Client: The target is cytidylate kinase from the TACK group.
Target sequence: METLRLVVAVSGTPGSGKTTYARFIAERYNLRYVSSGSLFREMAKKLGVDLIRLHSMAEENEDIDRAVDSRAIEEAKKGNVVIEGHLAVWLLKDIADVKVIFDAPLEVRARRIAQRESIPLEKALEEIKIREKSNYERARRYYNLDIRDYTVADLVVNTYPLDVEAVKSVVAAFIDGYLRARMRIGV
Starting binder: QIEFDSKDAILTWPTFSGGIAQVFEIDDKKYLVFIDKDGKIAKVYQFDNGKVYKLKDNEWVRQQ

A model of the two together, with the target as the first chain:
């Protein structure tokens, strides 16, 4: 029987780099890695629909998003996992041991997405705005959650002034500190 | 008339309502079935060649 477990919730704005850091956390602390995006893609694949169509259905049918969210919560309850998703920090506020939000200025995030996906900057900016509005409205409608309220997080990182290795160091220092503090309390 | 046997599901996930969501493949069509906590079917979607239908009053209604 394990006496210690670690559940980390990771959220962030589109283009903030949250996936990079969620995977780093999973690797560093030997945790399973689950993302709401990967669960959504699993459902789309099983249904034989493209991801855009399933997203459109989810905007009109709360059952789809709620099933994905329920599966993410189920995975979090199993322990020793990083759960990454736009709503993860808020949905898991009472389950996760550590809650981290990654952010960056809108212009920075749009440039990162435009380069990564090889699309015009204006298109990347429009897609970010649509996704953020959609996520905000669903969180309020389905769960009465405000995903612009960062006070639920244990750590919020603005990734723009830091390179990837620096952000990893900040995140590791926080989680290591948390684990040391918890060990002293658990004694 | 289509029968959904839980043993044939290719995906089974929990829902917030205490039920489950299941995916089936029957006759080259996919079905997303929401089953309530009492085991009764609450909603059914059919996916056929990129088109989506919802079962309403024993009829398949095209969803846009």
């Amino acid at each position: 029987m394990e006496t210690l477990r670690l559940v980390v919730a990771v959220s962030g704005t589109p283009g903030s780099g949250k996936t990079t850091y969620a995977r780093f956390i999973a690797e560093r602390y030997n945790l399973r890695y689950v993302s709401s995006g990967s669960l959504f893609r699993e459902m789309a694949k099983k249904l034989g629909v493209d991801l855009i169509r399933l997203h459109s259905m989810a905007e009109e049918n709360e059952d789809i998003d709620r099933a994905v969210d329920s599966r993410a919560i189920e995975e979090a309850k199993k322990g020793n996992v990083v759960i990454e998703g736009h709503l993860a920090v808020w949905l898991l506020k009472d389950i996760a041991d550590v809650k981290v939000i990654f952010d960056a200025p809108l212009e920075v995030r749009a440039r990162r997405i435009a380069q990564r996906e090889s699309i015009p900057l204006e298109k990347a900016l429009e897609e970010i705005k649509i996704r953020e509005k959609s996520n905000y409205e669903r969180a309020r409608r389905y769960y009465n959650l405000d995903i612009r309220d960062y006070t639920v997080a244990d750590l919020v990182v603005n990734t723009y002034p830091l390179d990837v290795e620096a952000v990893k160091s900040v995140v590791a220092a926080f989680i290591d500190g948390y684990l040391r503090a918890r060990m002293r309390i658990g004694v | 008339q289509i029968e959904f046997d839980s043993k044939d599901a290719i995906l089974t996930w929990p829902t917030f309502s205490g039920g489950i969501a299941q995916v089936f493949e029957i006759d080259d069509k996919k079905y997303l079935v929401f089953i309530d906590k009492d085991g009764k079917i609450a909603k059914v979607y059919q996916f056929d060649n990129g088109k989506v239908y919802k079962l309403k009053d024993n009829e398949w209604v095209r969803q846009q």

Consultant: However plausible they seem, all the structures and binding effects here are computed, not measured.

Client: Is the interaction likely to be reinforced by glycine in place of the binder's Leu32 and methionine in place of Phe34?

Consultant: No, likely undermined. In the starting design, these third-strand residues cover the target's Leu47, Asp63 and Ile64. The candidate cannot be placed reliably, so its contacts are unknown. Glycine removes a hydrophobic side chain and tends to destabilize strands, but either substitution could be responsible.

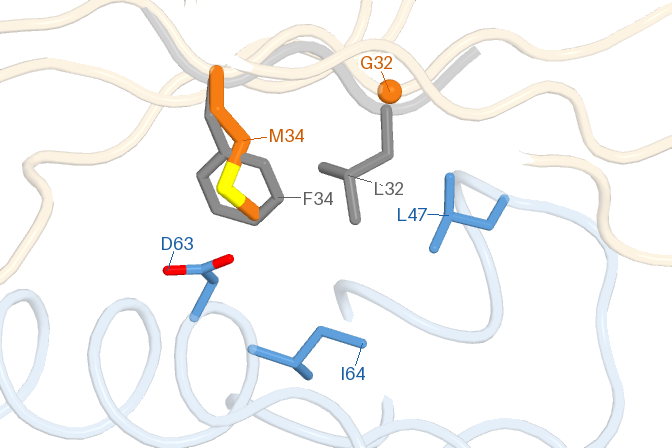
Glycine for Leu32 and methionine for Phe34, overlaid on the earlier pose, with old side chains gray, new ones orange and the target's Leu47, Asp63 and Ile64 blue. Throughout, dashed lines are the polar contacts of just the one model drawn; the text goes by what most predictions agree on, which may be fewer bonds.

Client: Gain, loss or no change from tryptophan in place of the binder's Gln63?

Consultant: No predicted change. The loop glutamine has no lasting contact, whereas tryptophan lies against the target's Arg53, Ser56, Met57 and Glu60 and hydrogen-bonds to Glu60. Why that brings no benefit is unclear. The starting design remains the baseline.

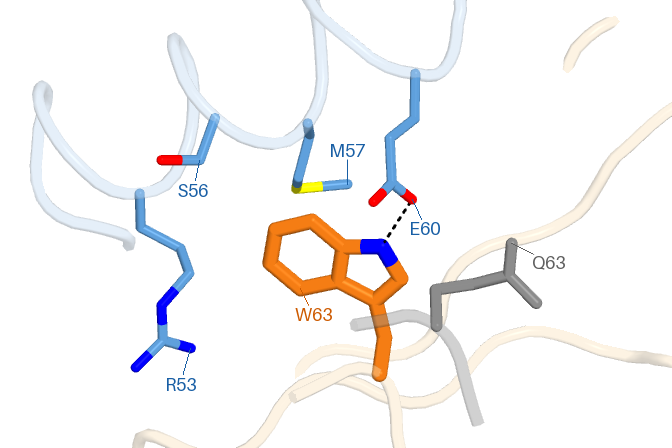
Tryptophan for Gln63, with the target's Arg53, Ser56, Met57 and Glu60.

Client: Does leucine in place of Ala21, together with tryptophan in place of Gln63, make this a weaker binder?

Consultant: No, a stronger one, as predicted. On the second strand, alanine only grazes the target's Ala67, while leucine reaches Met43, Ile64 and Ala67. Tryptophan again bonds to the target's Glu60. Since it makes no difference alone, leucine filling a hydrophobic patch probably drives the gain. Both enter the baseline.

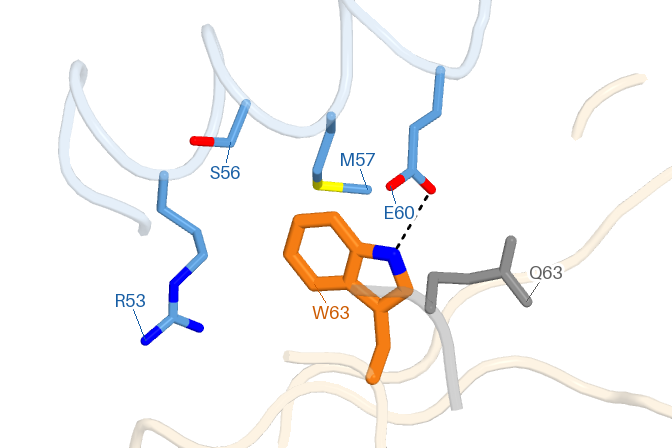
Tryptophan for Gln63 in this candidate, with the target's Arg53, Ser56, Met57 and Glu60.

Client: Are glutamate in place of Thr15 and phenylalanine in place of Trp63 an upgrade over the baseline?

Consultant: No, a predicted sideways move. Threonine rests against the target's Asp63 and Ala67, while glutamate just brushes Ser70. Phenylalanine keeps the target's Met57 but cannot hydrogen-bond to Glu60. New contacts elsewhere, including a backbone bond from the binder's Ile10 to the target's Lys46, may compensate. Neither is kept.

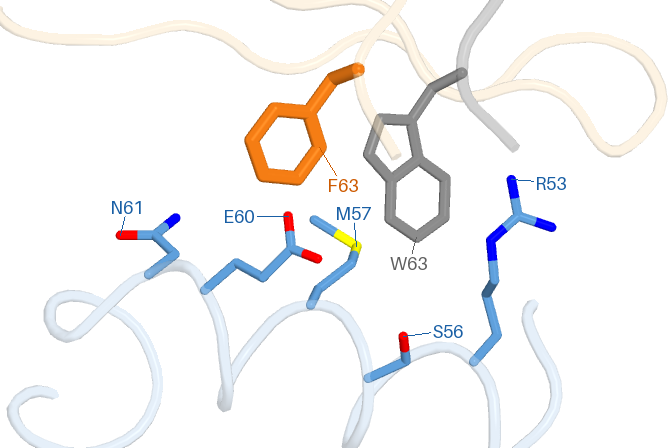
Phenylalanine for Trp63, with the target's Ser56, Met57 and Glu60.

Client: With glutamate in place of Lys30 and asparagine in place of Gln64, is binding tightened or loosened?

Consultant: Loosened, by the look of the prediction. Lysine donates a hydrogen bond to the backbone of the target's Lys46, which glutamate cannot do, though it still touches Leu47. The binder's last residue only skims the target's Arg53 either way, so the lost bond is the likelier cause. The baseline stands.

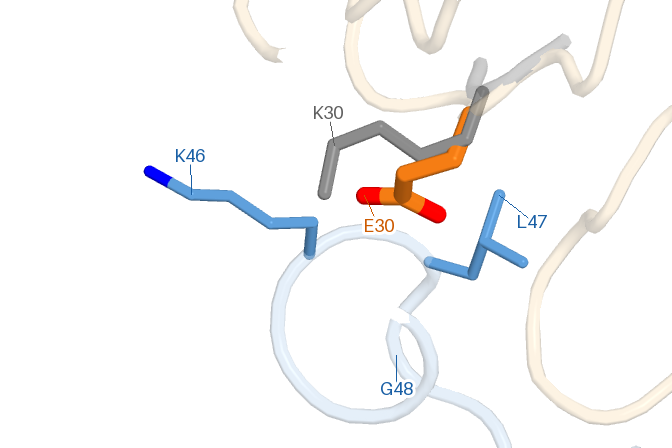
Glutamate for Lys30, with the target's Lys46, Leu47 and Gly48.

Client: Do tyrosine in place of Phe16 and aspartate in place of Tyr31 make a better binder?

Consultant: No, a worse one in the model. In its loop, tyrosine keeps the target's Tyr143 and a backbone bond to Ser70, but trades Asp69, Ile73 and Leu91 for Arg66. Aspartate loses a faint contact with the target's Leu47 and may unsettle its strand. Either could hurt, and both are dropped.

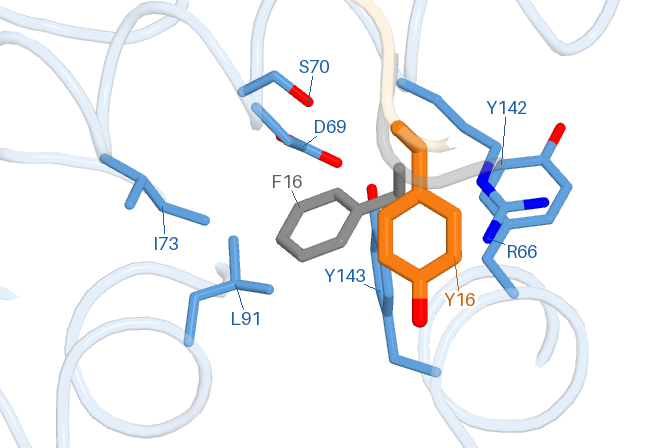
Tyrosine for Phe16, with the target's Arg66, Ser70, Ile73, Leu91 and Tyr143.

Client: Is the interaction likely to be reinforced by phenylalanine in place of both Lys30 and Tyr45?

Consultant: No, likely undermined, and badly. The rings still touch the target, but Lys30's hydrogen bond to the target's Lys46 backbone disappears, as does Tyr45's to the target's Asn61. Hydrophobic contact apparently cannot replace those polar links, though their shares are unknown. The baseline is unchanged.

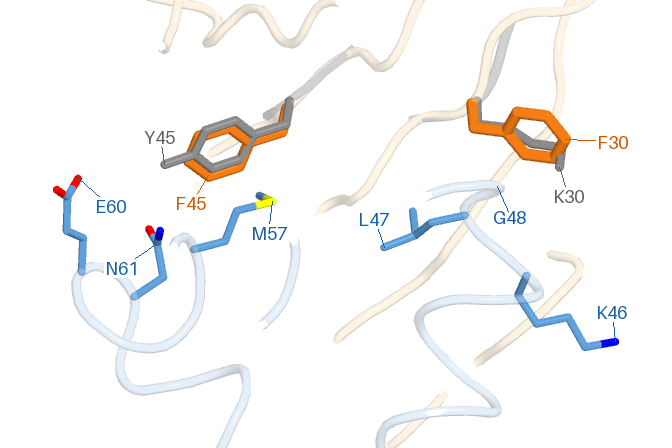
Phenylalanine for Lys30 and Tyr45, with the target's Lys46, Leu47, Met57 and Asn61.

Client: Gain, loss or no change from aspartate in place of Leu11?

Consultant: A predicted gain. Like leucine, this first-strand aspartate leans on the target's Lys46, but it adds a salt bridge to Arg71. The backbone of the binder's Thr12 also bonds to that arginine. A negative charge seems well suited between these basic residues, and it joins the baseline.

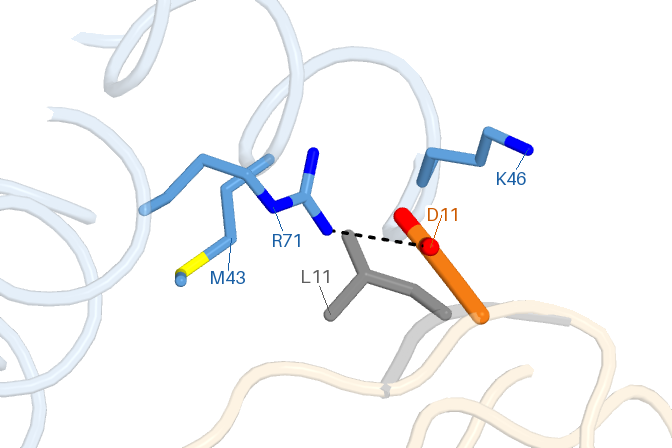
Aspartate for Leu11, with the target's Met43, Lys46 and Arg71.

Client: Do alanine in place of Thr15 and valine in place of Leu21 make a weaker binder?

Consultant: Yes, much weaker by prediction. Threonine meets the target's Asp63, Arg66 and Ala67, and leucine its Asp63 and Ile64. The smaller replacements hardly reach the surface, and the bonds from the binder's Asp11 and Thr12 to the target's Arg71 vanish too. Shrinking both may unseat the sheet, so the baseline keeps threonine and leucine.

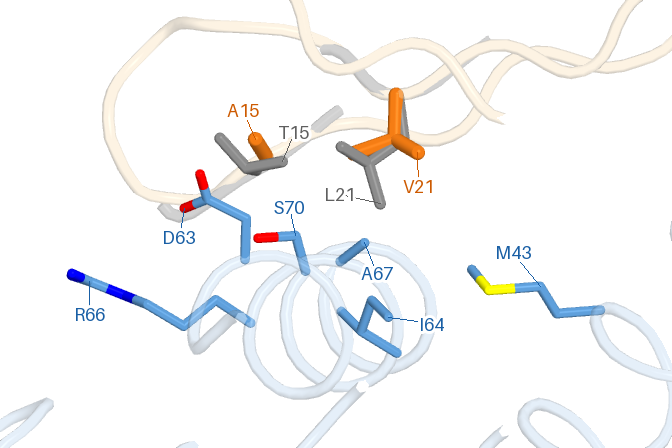
Alanine for Thr15 and valine for Leu21, with the target's Asp63, Ile64, Arg66 and Ala67.

Client: Is proline in place of the binder's Lys43 an upgrade?

Consultant: No, it's computed as a sideways move. The fourth strand loses lysine's hydrogen bond to the target's Asn61, while the binder's Tyr45 gains one to the target's Glu60, perhaps balancing it. Proline is not adopted.

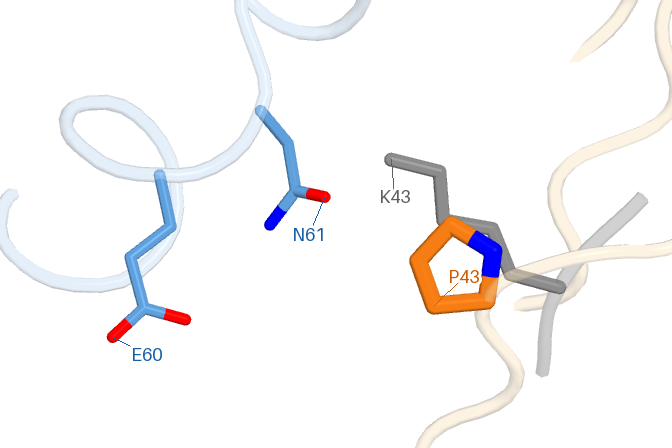
Proline for Lys43, with the target's Glu60 and Asn61.

Client: With isoleucine in place of Leu21, is binding tightened or loosened?

Consultant: Loosened, going by the model. Both touch the target's Asp63 and Ile64, so the contacts don't explain it. Branching nearer the backbone may fit less well, which would also agree with the valine candidate. Leucine stays.

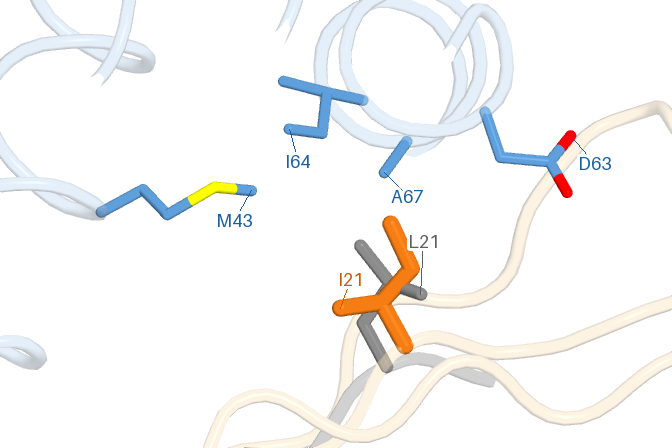
Isoleucine for Leu21, with the target's Met43, Asp63, Ile64 and Ala67.

Client: Does asparagine in place of Gly50 make a better binder?

Consultant: No, it's predicted to be no different. This loop bonds to the target's Arg53 through its backbone, which either residue can supply. The baseline keeps glycine.

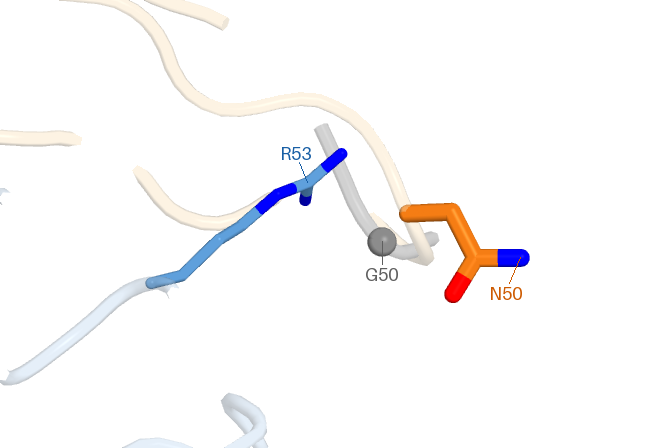
Asparagine for Gly50, with the target's Arg53.

Client: Is the interaction likely to be reinforced by tyrosine in place of Trp13 and phenylalanine in place of Gln64?

Consultant: No, likely undermined. Tryptophan spans the target's Leu39, Met43, Ala67, Val68 and Arg71. The smaller tyrosine misses Leu39 and Val68, and the binder's Asp11 switches its salt bridge from the target's Arg71 to Lys46. Phenylalanine exchanges a hydrogen bond to the target's Glu60 for contact with Arg53 and Ser56. Either substitution may contribute, and neither is kept.

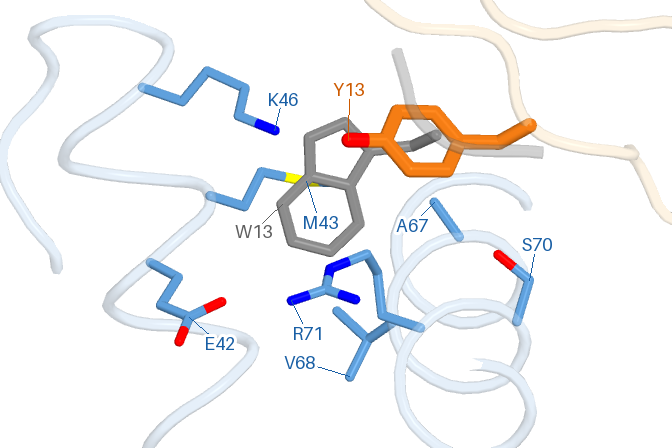
Tyrosine for Trp13, with the target's Met43, Ala67, Val68 and Arg71.

Client: Gain, loss or no change from threonine in place of Gly19?

Consultant: A gain, in the model. Glycine makes no consistent contact, whereas threonine sits against the target's Asp63 and hydrogen-bonds to it. A hydroxyl suits that carboxylate, and threonine may also steady the second strand. It enters the baseline.

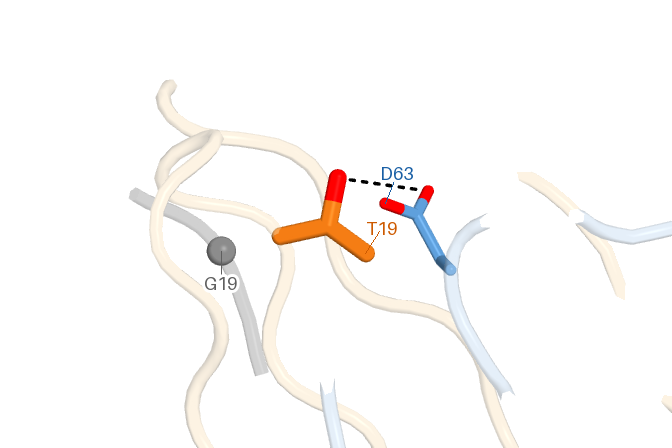
Threonine for Gly19, with the target's Asp63.

Client: Does arginine in place of Asp11 make a weaker binder?

Consultant: Yes, far weaker, as computed. Arginine finds a salt bridge with the target's Glu42, but puts positive charge beside Arg71, aspartate's former partner. The binder's Thr12 and Trp13 both lose hold of that residue, suggesting repulsion that disturbs the strand. Aspartate stays.

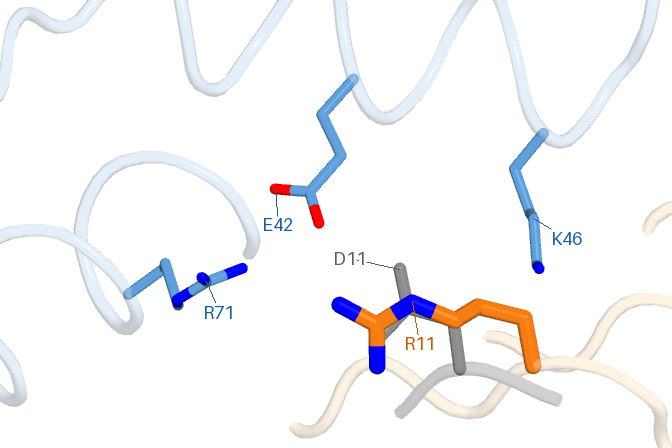
Arginine for Asp11, with the target's Glu42, Lys46 and Arg71.

Client: Are valine in place of Phe34 and leucine in place of the binder's Phe47 an upgrade?

Consultant: No, a predicted downgrade. Valine loses the target's Asn61 and Ile64, and leucine loses its Met57. Hydrogen bonds from the binder's Ser17 and Thr19 to the target's Asp63 also go. The rings probably provide useful reach, though their roles aren't separated. The baseline retains both.

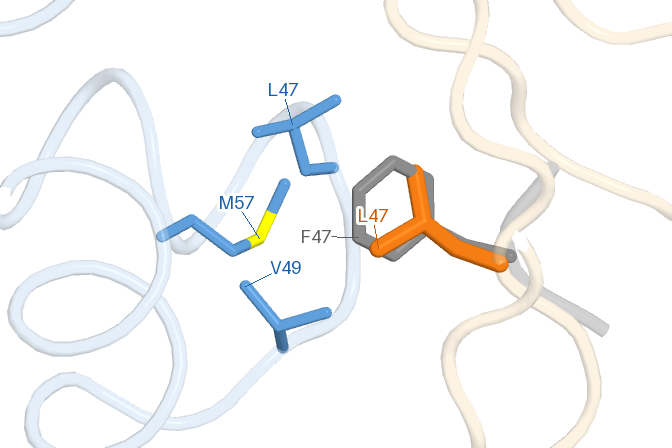
Leucine for Phe47, with the target's Leu47, Val49 and Met57.

Client: With tyrosine in place of Pro14 and methionine in place of Phe16, is binding tightened or loosened?

Consultant: Tightened, the prediction suggests. Proline only skirts the target, while tyrosine makes a backbone hydrogen bond to its Ser70, possibly using the amide hydrogen that proline lacks. Methionine preserves phenylalanine's backbone bond to the target's Ser70 and contact with Tyr143, but loses Ile73. Credit can't be divided, and both join the baseline.

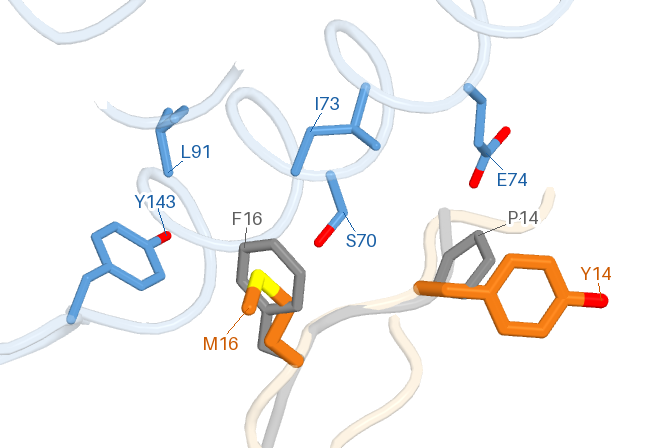
Tyrosine for Pro14 and methionine for Phe16, with the target's Ser70, Ile73 and Tyr143.

Client: Does leucine in place of Tyr45 make a better binder?

Consultant: No, a worse one by prediction. Tyrosine lies against the target's Met57 and hydrogen-bonds to Asn61, while leucine scarcely reaches either. Bonds to the target's Asp63 and Arg53 disappear as well. Both ring and hydroxyl seem useful, so tyrosine stays.

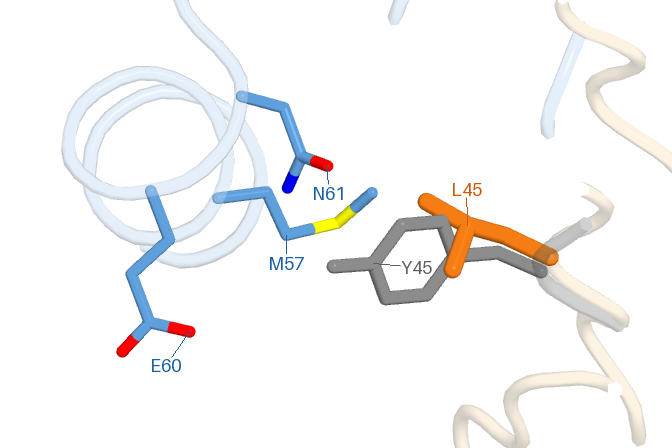
Leucine for Tyr45, with the target's Met57, Glu60 and Asn61.

Client: Which design comes out best?

Consultant: The baseline carrying Asp11, Tyr14, Met16, Thr19, Leu21 and Trp63. It is predicted to bind far better than the starting design, with a confidently modelled interface.
Final sequence: QIEFDSKDAIDTWYTMSGTILQVFEIDDKKYLVFIDKDGKIAKVYQFDNGKVYKLKDNEWVRWQ

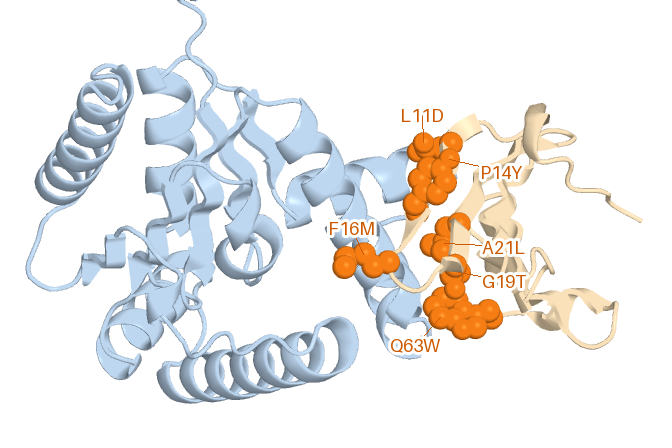
The final complex, with the target pale blue, the binder pale orange and side chains that differ from the start as orange spheres.

Client: What does this target want from a binder?

Consultant: The predictions favor a sheet laid across its helices, with hydrophobic bulk secured by polar links. The clearest preferences are the binder's Asp11 opposite the target's Arg71, Thr19 bonding to Asp63, Leu21 against Ile64, and Tyr45 reaching Met57 and Asn61.

Paired substitutions suggest, less firmly, keeping the binder's large Trp13, Leu32, Phe34 and Phe47 over the target's hydrophobic surface, Lys30 as a donor to its Lys46 backbone, and Tyr14 with Met16 along its Ser70. Binder positions 43, 50 and 63 look more tolerant.

The predictions argue against positive charge near the target's Arg71, isoleucine or valine at binder position 21, shrinking the large contact residues, and giving up the hydrogen bonds of the binder's Lys30 and Tyr45.